# Mutating a minibinder against a Bifidobacterium NUDIX hydrolase

Target, a NUDIX hydrolase from Bifidobacterium: MIRRSSIIAINDGNRYLLYHDVNWDCDFFPNHTTAATEPENVRLLAEYLSNGFDIPQDDFTLTRIGSESHDKYSTEHHETRHYEYTLYKANIKRMPDAWKTDRFHVDSKDCVWMTTDRMLADPVIRERNSDVIGMVRDRL

Starting binder: MESIADWAAGRFIDDNNRELVRLLEELLENPSRDVDERIVKLLRQMSGREQEFAEDAMEQFMRILRRR

Predicted structure:
């Protein structure tokens, strides 16, 4: 089984937007299951970002950067899991006022702006995200 | 274990997965196309990481159905 995940990189200078996932007790890049076609995927990603992070769709665009495959062992399920990540960059035309602070709360999520160096220095974030962080650093 | 709510008890889960558990419990009690559609809509607005976590709840739902 291949888990296809689209990753949205949103930067403000050298920092990227992460949200805290309560289920995993970890900060992640905004992410959504990759749809079967690119036009459908872009539409669903735009809806996901707009609804989940409270930004009008007219205030950003999405650019597909590329895809990478990564394997990770799940200790919770005693199995190797196969991921295909598709990286998108969000180009923010008008940043919501609520996002203009180091940490903020939107749609029941705690969000934070964080450099990739800071992400890698946090062992919890690094353990679950090192593959995605590496992709972001290499390609953006 | 005979309910999804019992499986979820004591877990730290977000609002979306809590609502998913509630809808799955409702579906077990009263099968409904309306509830099915609400579950699909909820899953569509979840992140991929939220959906990956939700797989365990949906597996528990299927286990209960197979016993009936």
């Amino acid at each position: 089984m291949i888990r296809r995940s689209s990753i949205i990189a949103i930067n403000d200078g050298n920092r990227y937007l992460l949200y805290h996932d309560v289920n995993w007790d970890c900060d992640f890049f905004p992410n959504h299951t990759t749809a079967a076609t690119e036009p459908e995927n872009v539409r669903l990603l735009a809806e996901y970002l707009s609804n989940g992070f409270d930004i009008p769709q007219d205030d950003f665009t999405l650019t597909r950067i590329g895809s990478e495959s990564h394997d990770k062992y799940s200790t919770e399920h005693h199995e190797t899991r196969h991921y295909e990540y598709t990286l998108y960059k969000a180009n923010i035309k008008r940043m919501p006022d609520a996002w203009k602070t180091d940490r903020f709360h939107v749609d029941s999520k705690d969000c934070v702006w964080m450099t990739t160096d800071r992400m890698l220095a946090d062992p919890v974030i690094r353990e679950r995200n090192s593959d995605v962080i590496g992709m972001v650093r290499d390609r953006l | 274990m005979e309910s999804i709510a019992d499986w979820a008890a004591g877990r730290f889960i977000d609002d979306n997965n809590r609502e998913l558990v509630r809808l799955l419990e409702e579906l077990l009690e009263n099968p409904s196309r309306d509830v099915d559609e609400r579950i699909v809509k909820l899953l569509r607005q979840m992140s991929g990481r939220e959906q990956e976590f939700a797989e365990d709840a949906m597996e528990q739902f299927m286990r209960i159905l197979r016993r009936r």

Every structure here is predicted, and every binding outcome is inferred from those predictions rather than measured.

## Mutant 1

Q: With the starting binder as the template, what does Ile13Val + Glu52Arg do?

A: It is predicted to destabilize the complex severely, leaving no reliable pose. In the template, binder Glu52 on helix 4 forms salt bridges with target Arg3 and Arg81, hydrogen-bonds to Tyr83 and lies against Trp24. Arginine would bring positive charge into this basic patch. Repulsion is a plausible cause, although the mutation at loop residue Ile13, which only grazes the target, may contribute.

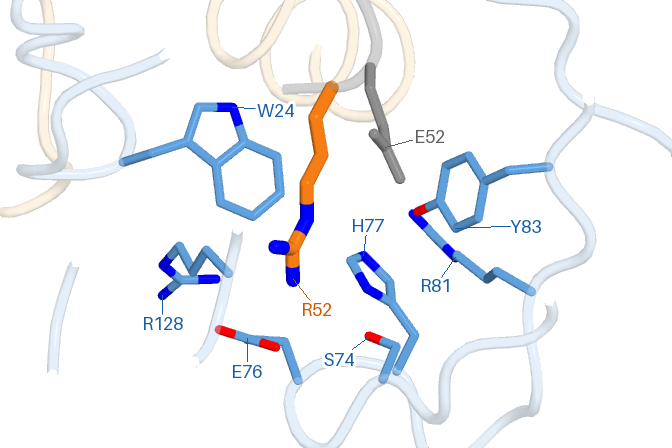
Glu52Arg overlaid on the template pose near target Trp24, Arg81 and Tyr83, with the old side chain gray, the new one orange and target residues blue. In every panel, a dashed line is a polar contact in that particular model; the discussion ignores those that don't recur across predictions.

## Mutant 2

Q: How does Phe12Gly + Glu50Val compare with the template?

A: The modelled interaction gets much weaker, and the binder cannot be placed with confidence. Its loop residue Phe12 and helix 4 residue Glu50 only skim the target's Asp21 to Asn23 stretch, so direct contacts explain little. Glycine's flexibility or valine's poor fit in helices might unsettle the binder's shape.

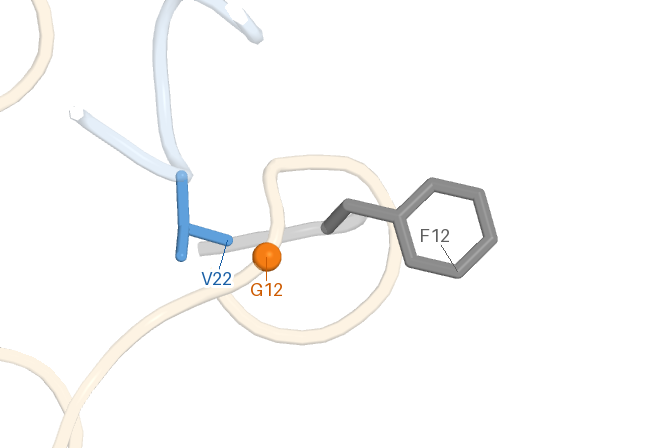
Phe12Gly overlaid on the template pose beside target Val22.

## Mutant 3

Q: What follows from Ile13Leu alone?

A: The mutant is predicted to bind far more weakly. Both isomers only brush target Val22 and Asn23, so the contacts do not account for the loss. Isoleucine branches closer to the backbone, which may help shape this binder loop.

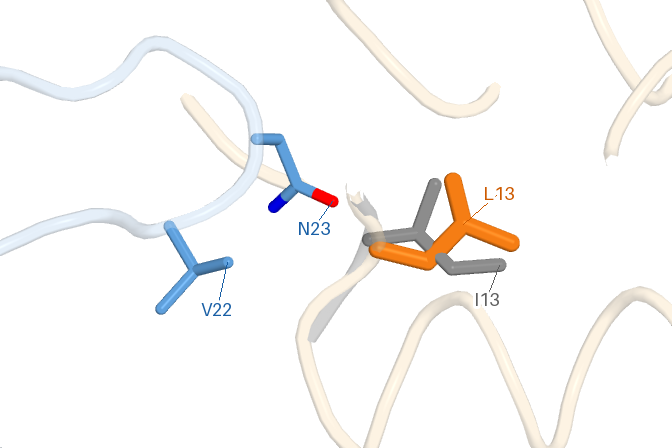
Ile13Leu beside target Val22 and Asn23.

## Mutant 4

Q: What happens with Glu52Leu + Asp56Asn?

A: The pair is predicted to diminish binding sharply, and no dependable pose emerges. Both mutations remove negative charge from binder helix 4. Leucine cannot reproduce the salt bridges to target Arg3 and Arg81, whereas asparagine could in principle keep Asp56's hydrogen bond to target His77. Position 52 is therefore the likelier cause, though it is not isolated.

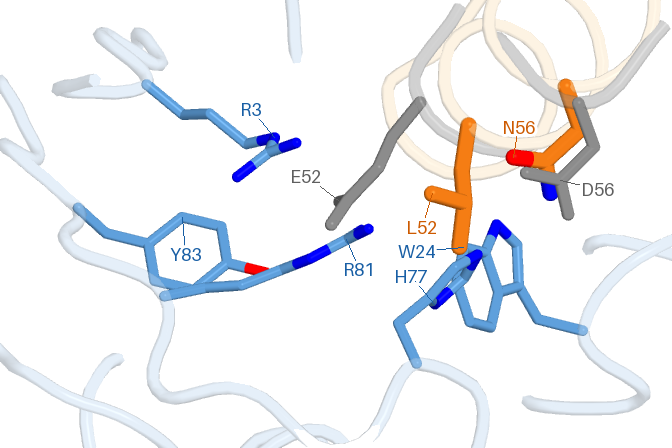
Glu52Leu + Asp56Asn overlaid on the template pose among target Arg3, Trp24, His77, Arg81 and Tyr83.

## Mutant 5

Q: What is the effect of Asn17Leu?

A: It is predicted to boost binding, and this mutant becomes the template. On binder helix 2, a hydrogen bond to target Asn23 gives way to packing against the same residue. Binder Asp56 also gains a salt bridge with target Arg81. Either may help, since an exposed hydrogen bond competes with water and can be cheap to give up.

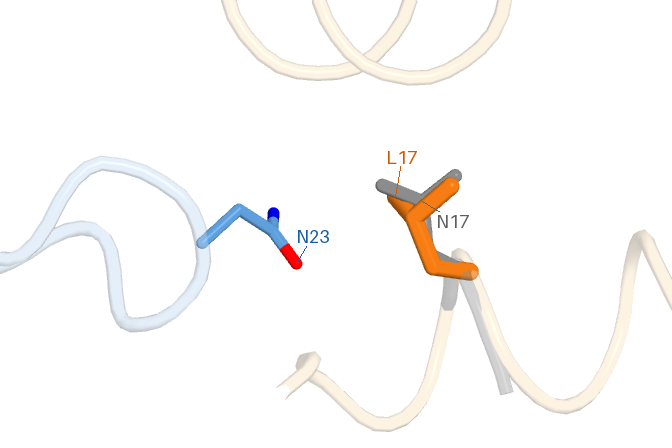
Asn17Leu next to target Asn23.

## Mutant 6

Q: How does the template respond to Phe12Pro + Leu43Gln?

A: The modelled interaction gets stronger, and both mutations are carried forward. Binder position 12 still only grazes target Val22 and Asn23, and position 43 on helix 3 makes no lasting contact either way. The binder even loses Leu17's packing with target Asn23, Gln51's hydrogen bond to Thr33 and Asp56's packing with His77. The contacts thus leave the gain unexplained, though proline might stiffen the loop.

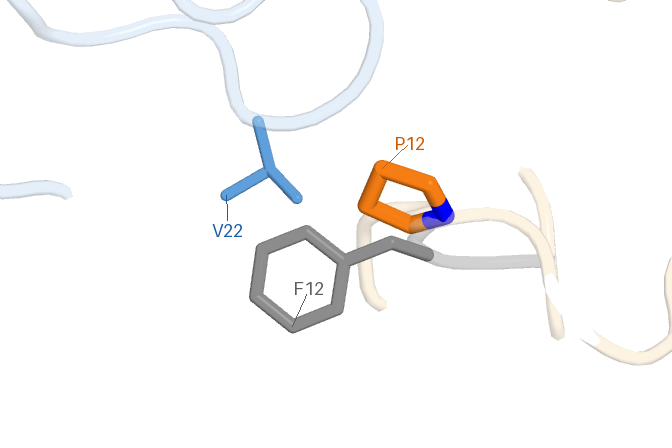
Phe12Pro beside target Val22.

## Mutant 7

Q: What does Glu55Lys do?

A: It is predicted to destabilize the complex greatly, so the template stands. Binder Glu55 on helix 4 forms a salt bridge with target Arg3, and lysine puts a positive charge beside that arginine instead. A few other contacts shift, but turning attraction into repulsion is the simplest explanation.

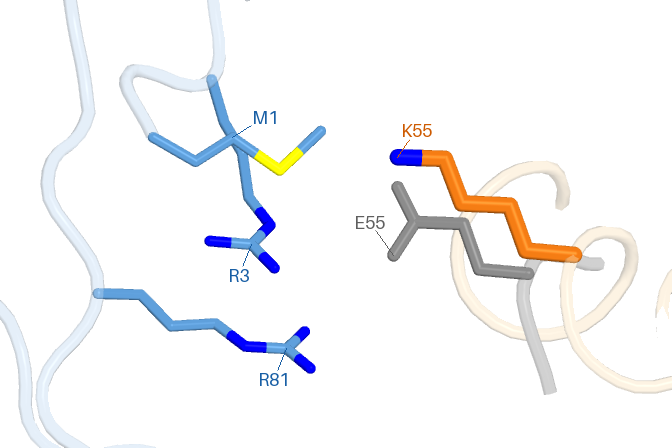
Glu55Lys near target Met1, Arg3 and Arg81.

## Mutant 8

Q: What comes of Met1Pro + Leu17Val + Phe53Val?

A: This mutant is predicted to bind more tightly and becomes the template. On binder helix 4, Val53 keeps the packing against target Asn23 and Trp24 while giving up phenylalanine's contacts with Glu76 and His77. Binder position 17 remains marginal, and position 1 has no steady contact. Elsewhere, binder Arg11 gains a hydrogen bond to the target Asn23 backbone and Asp56 rests against His77 again, while Asp15 loses a hydrogen bond to target Ser108. A smaller residue at 53 may seat the helix better, but the three mutations are not separated here.

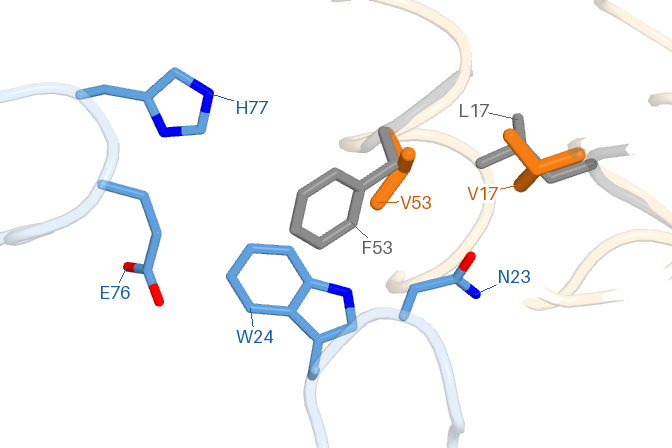
Leu17Val + Phe53Val with target Asn23, Trp24, Glu76 and His77.

## Mutant 9

Q: How does Asp14Ser + Glu25Asp + Gln45Lys fare?

A: Predicted binding is about the same, and the template is kept. In the binder loop, Ser14 preserves the hydrogen bonds to target Asn23, shedding both some packing and a like charge near target Asp21. On helix 3, Lys45 loses glutamine's hydrogen bond to target Asn51, while position 25 on helix 2 stays out of contact. Binder Asp15 regains its bond to target Ser108 as Arg11 loses its bond to Asn23. These changes may cancel out.

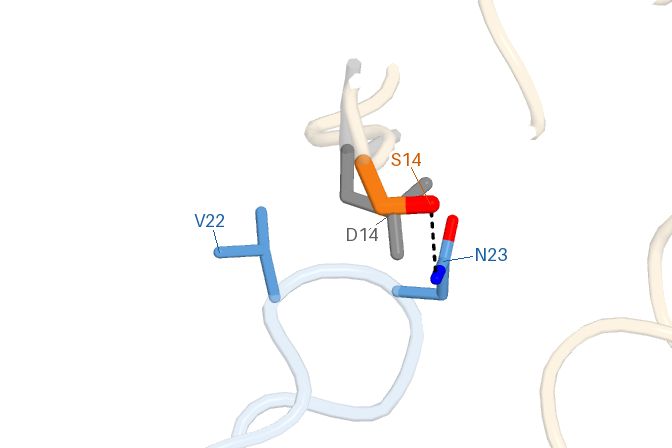
Asp14Ser beside target Val22 and Asn23.

## Mutant 10

Q: What happens when Val53Phe restores the original residue?

A: The modelled interaction gets weaker, so valine stays. This supports a role for Val53 in mutant 8's gain. Both side chains lie against target Asn23 and Trp24, but the bulkier ring may fit less comfortably. Binder Arg11 also loses its hydrogen bond to the target, although mutant 9 tolerates that loss.

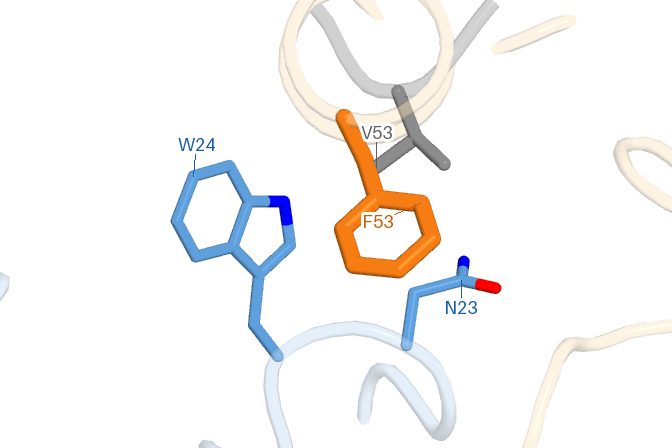
Val53Phe against target Asn23 and Trp24.

## Mutant 11

Q: What is the effect of Pro12Thr?

A: The predicted stability of the complex hardly changes, and proline is retained. Threonine makes the same glancing contact with target Val22 and Asn23, so the loop does not seem to need proline's rigidity. Binder Arg11 again loses its hydrogen bond, suggesting that this bond matters little.

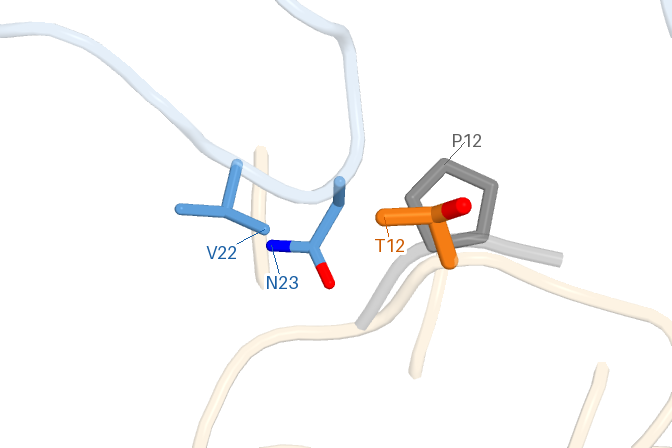
Pro12Thr beside target Val22 and Asn23.

## Mutant 12

Q: Where does Arg49Gln + Glu52Tyr + Val53Asp lead?

A: It is predicted to diminish binding drastically, with no trustworthy pose. In the template, all three helix 4 residues lie against target Trp24. Glutamine shortens the side chain that also reaches target Phe28, tyrosine removes the charge paired with Arg3 and Arg81, and aspartate puts a charge at a packing site. Any of these could be responsible.

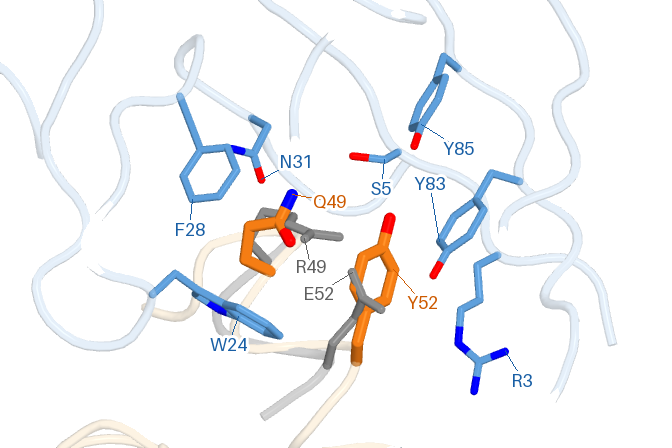
Arg49Gln + Glu52Tyr overlaid on the template pose near target Arg3, Trp24, Phe28, Asn31 and Tyr83.

## Mutant 13

Q: How does Arg44His + Gly48Glu compare?

A: The modelled interaction holds roughly level, and neither mutation is adopted. On binder helix 4, Glu48 keeps the backbone hydrogen bonds to target Asn31, adds a salt bridge with Arg3 and nestles against Ser5, His32 and Thr33. On helix 3, His44 keeps the backbone bond to target His32 but loses packing with target Leu44. The effects may offset each other, or the cost of burying glutamate may absorb its gains.

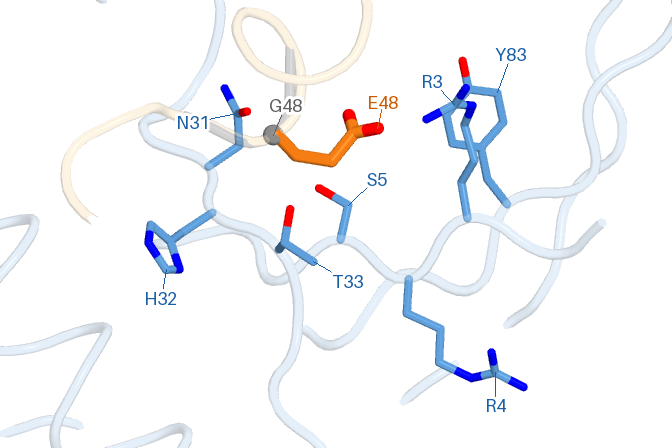
Gly48Glu among target Arg3, Ser5, Asn31, His32 and Thr33.

## Mutant 14

Q: What does Ile13Tyr do?

A: This mutant is predicted to bind more weakly and is set aside. Like isoleucine, tyrosine only skims target Val22 and Asn23, so the contacts again offer no explanation. The penalty is smaller than leucine's, which suggests that loop shape matters more than simple bulk.

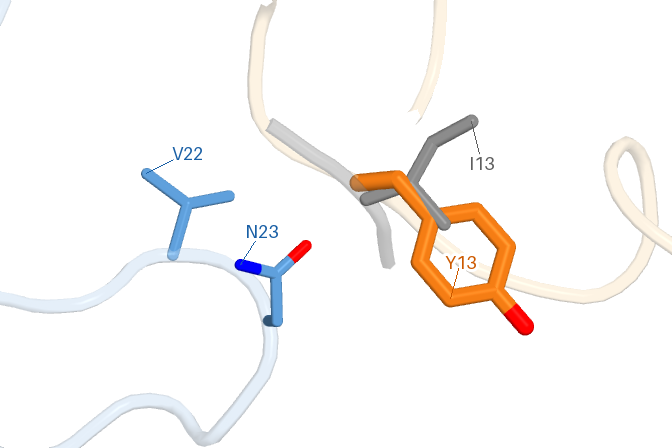
Ile13Tyr beside target Val22 and Asn23.

## Mutant 15

Q: What results from Met46Ile + Glu50Lys?

A: The pair is predicted to destabilize the complex badly, and the binder finds no convincing pose. In the template, loop residue Met46 only brushes target His32, and Glu50 brushes target Asp21 and Asn23. Both mutants that replace Glu50 fare poorly, hinting at a structural role, but each carries a second mutation.

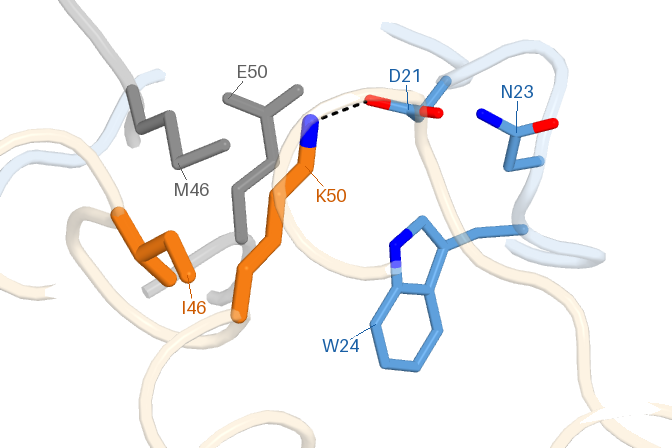
Met46Ile + Glu50Lys overlaid on the template pose with target Asp21, Asn23 and Trp24.

## Mutant 16

Q: How does the template respond to Pro12Lys + Glu29Asp + Glu55Asp?

A: Predicted binding is essentially unchanged, so the template stands. Binder Asp55 keeps the salt bridge with target Arg3, suggesting that charge matters more than length there. Lys12 gains packing with target Val22, binder Arg11 loses its hydrogen bond, and position 29 on helix 2 remains out of contact.

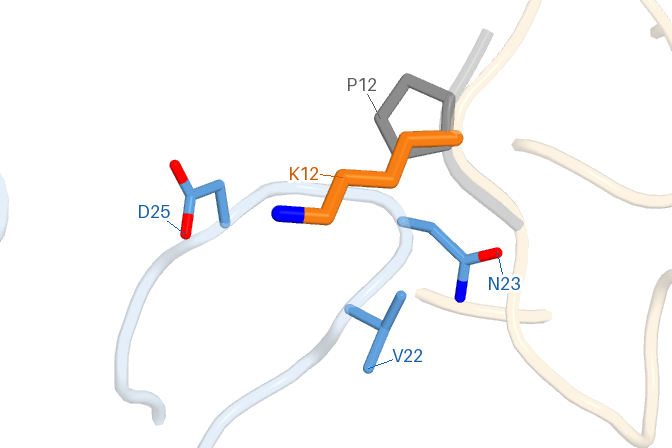
Pro12Lys near target Val22, Asn23 and Asp25.

## The resulting design

The best design is mutant 8, which differs from the start by Met1Pro + Phe12Pro + Asn17Val + Leu43Gln + Phe53Val. It is predicted to bind far more tightly than the starting binder, through a confidently modelled interface.

Final binder: PESIADWAAGRPIDDNVRELVRLLEELLENPSRDVDERIVKLQRQMSGREQEVAEDAMEQFMRILRRR

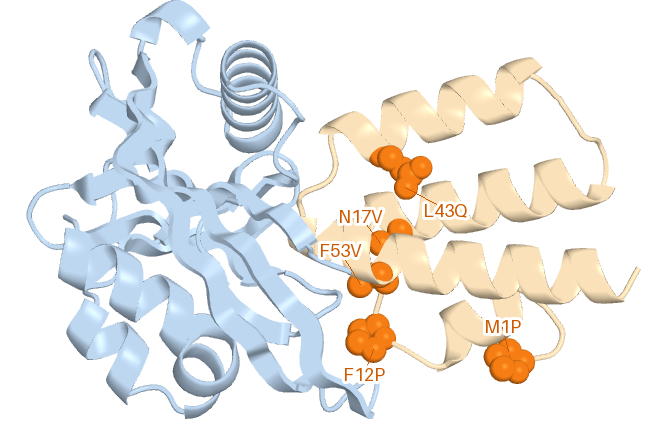
The final complex, with the target pale blue, the binder pale orange and side chains that differ from the start as orange spheres.

## What this target wants

The predictions favor an acidic face on binder helix 4: glutamate at 52 for target Arg3, Arg81 and Tyr83, either acid at 55 for Arg3, and aspartate at 56 for His77. Alongside these, the long side chain of binder Arg49 covers target Trp24 and Phe28, and compact valine is preferred to phenylalanine at 53.

Hydrogen bonds extend the modelled interface, from binder Ser47 to target Tyr19, from the backbone at 44, 48 and 49 to target His32 and Asn31, and from a small polar residue at 14 to target Asn23. An aliphatic residue is favored at binder position 17, while position 12 accepts proline, threonine or lysine.

The predictions argue against positive charge facing the target's Arg3 patch and against removing the acid at 52. They also favor keeping binder Ile13 and, less certainly, Met46 and Glu50, because a residue that hardly meets the target is not necessarily free to change.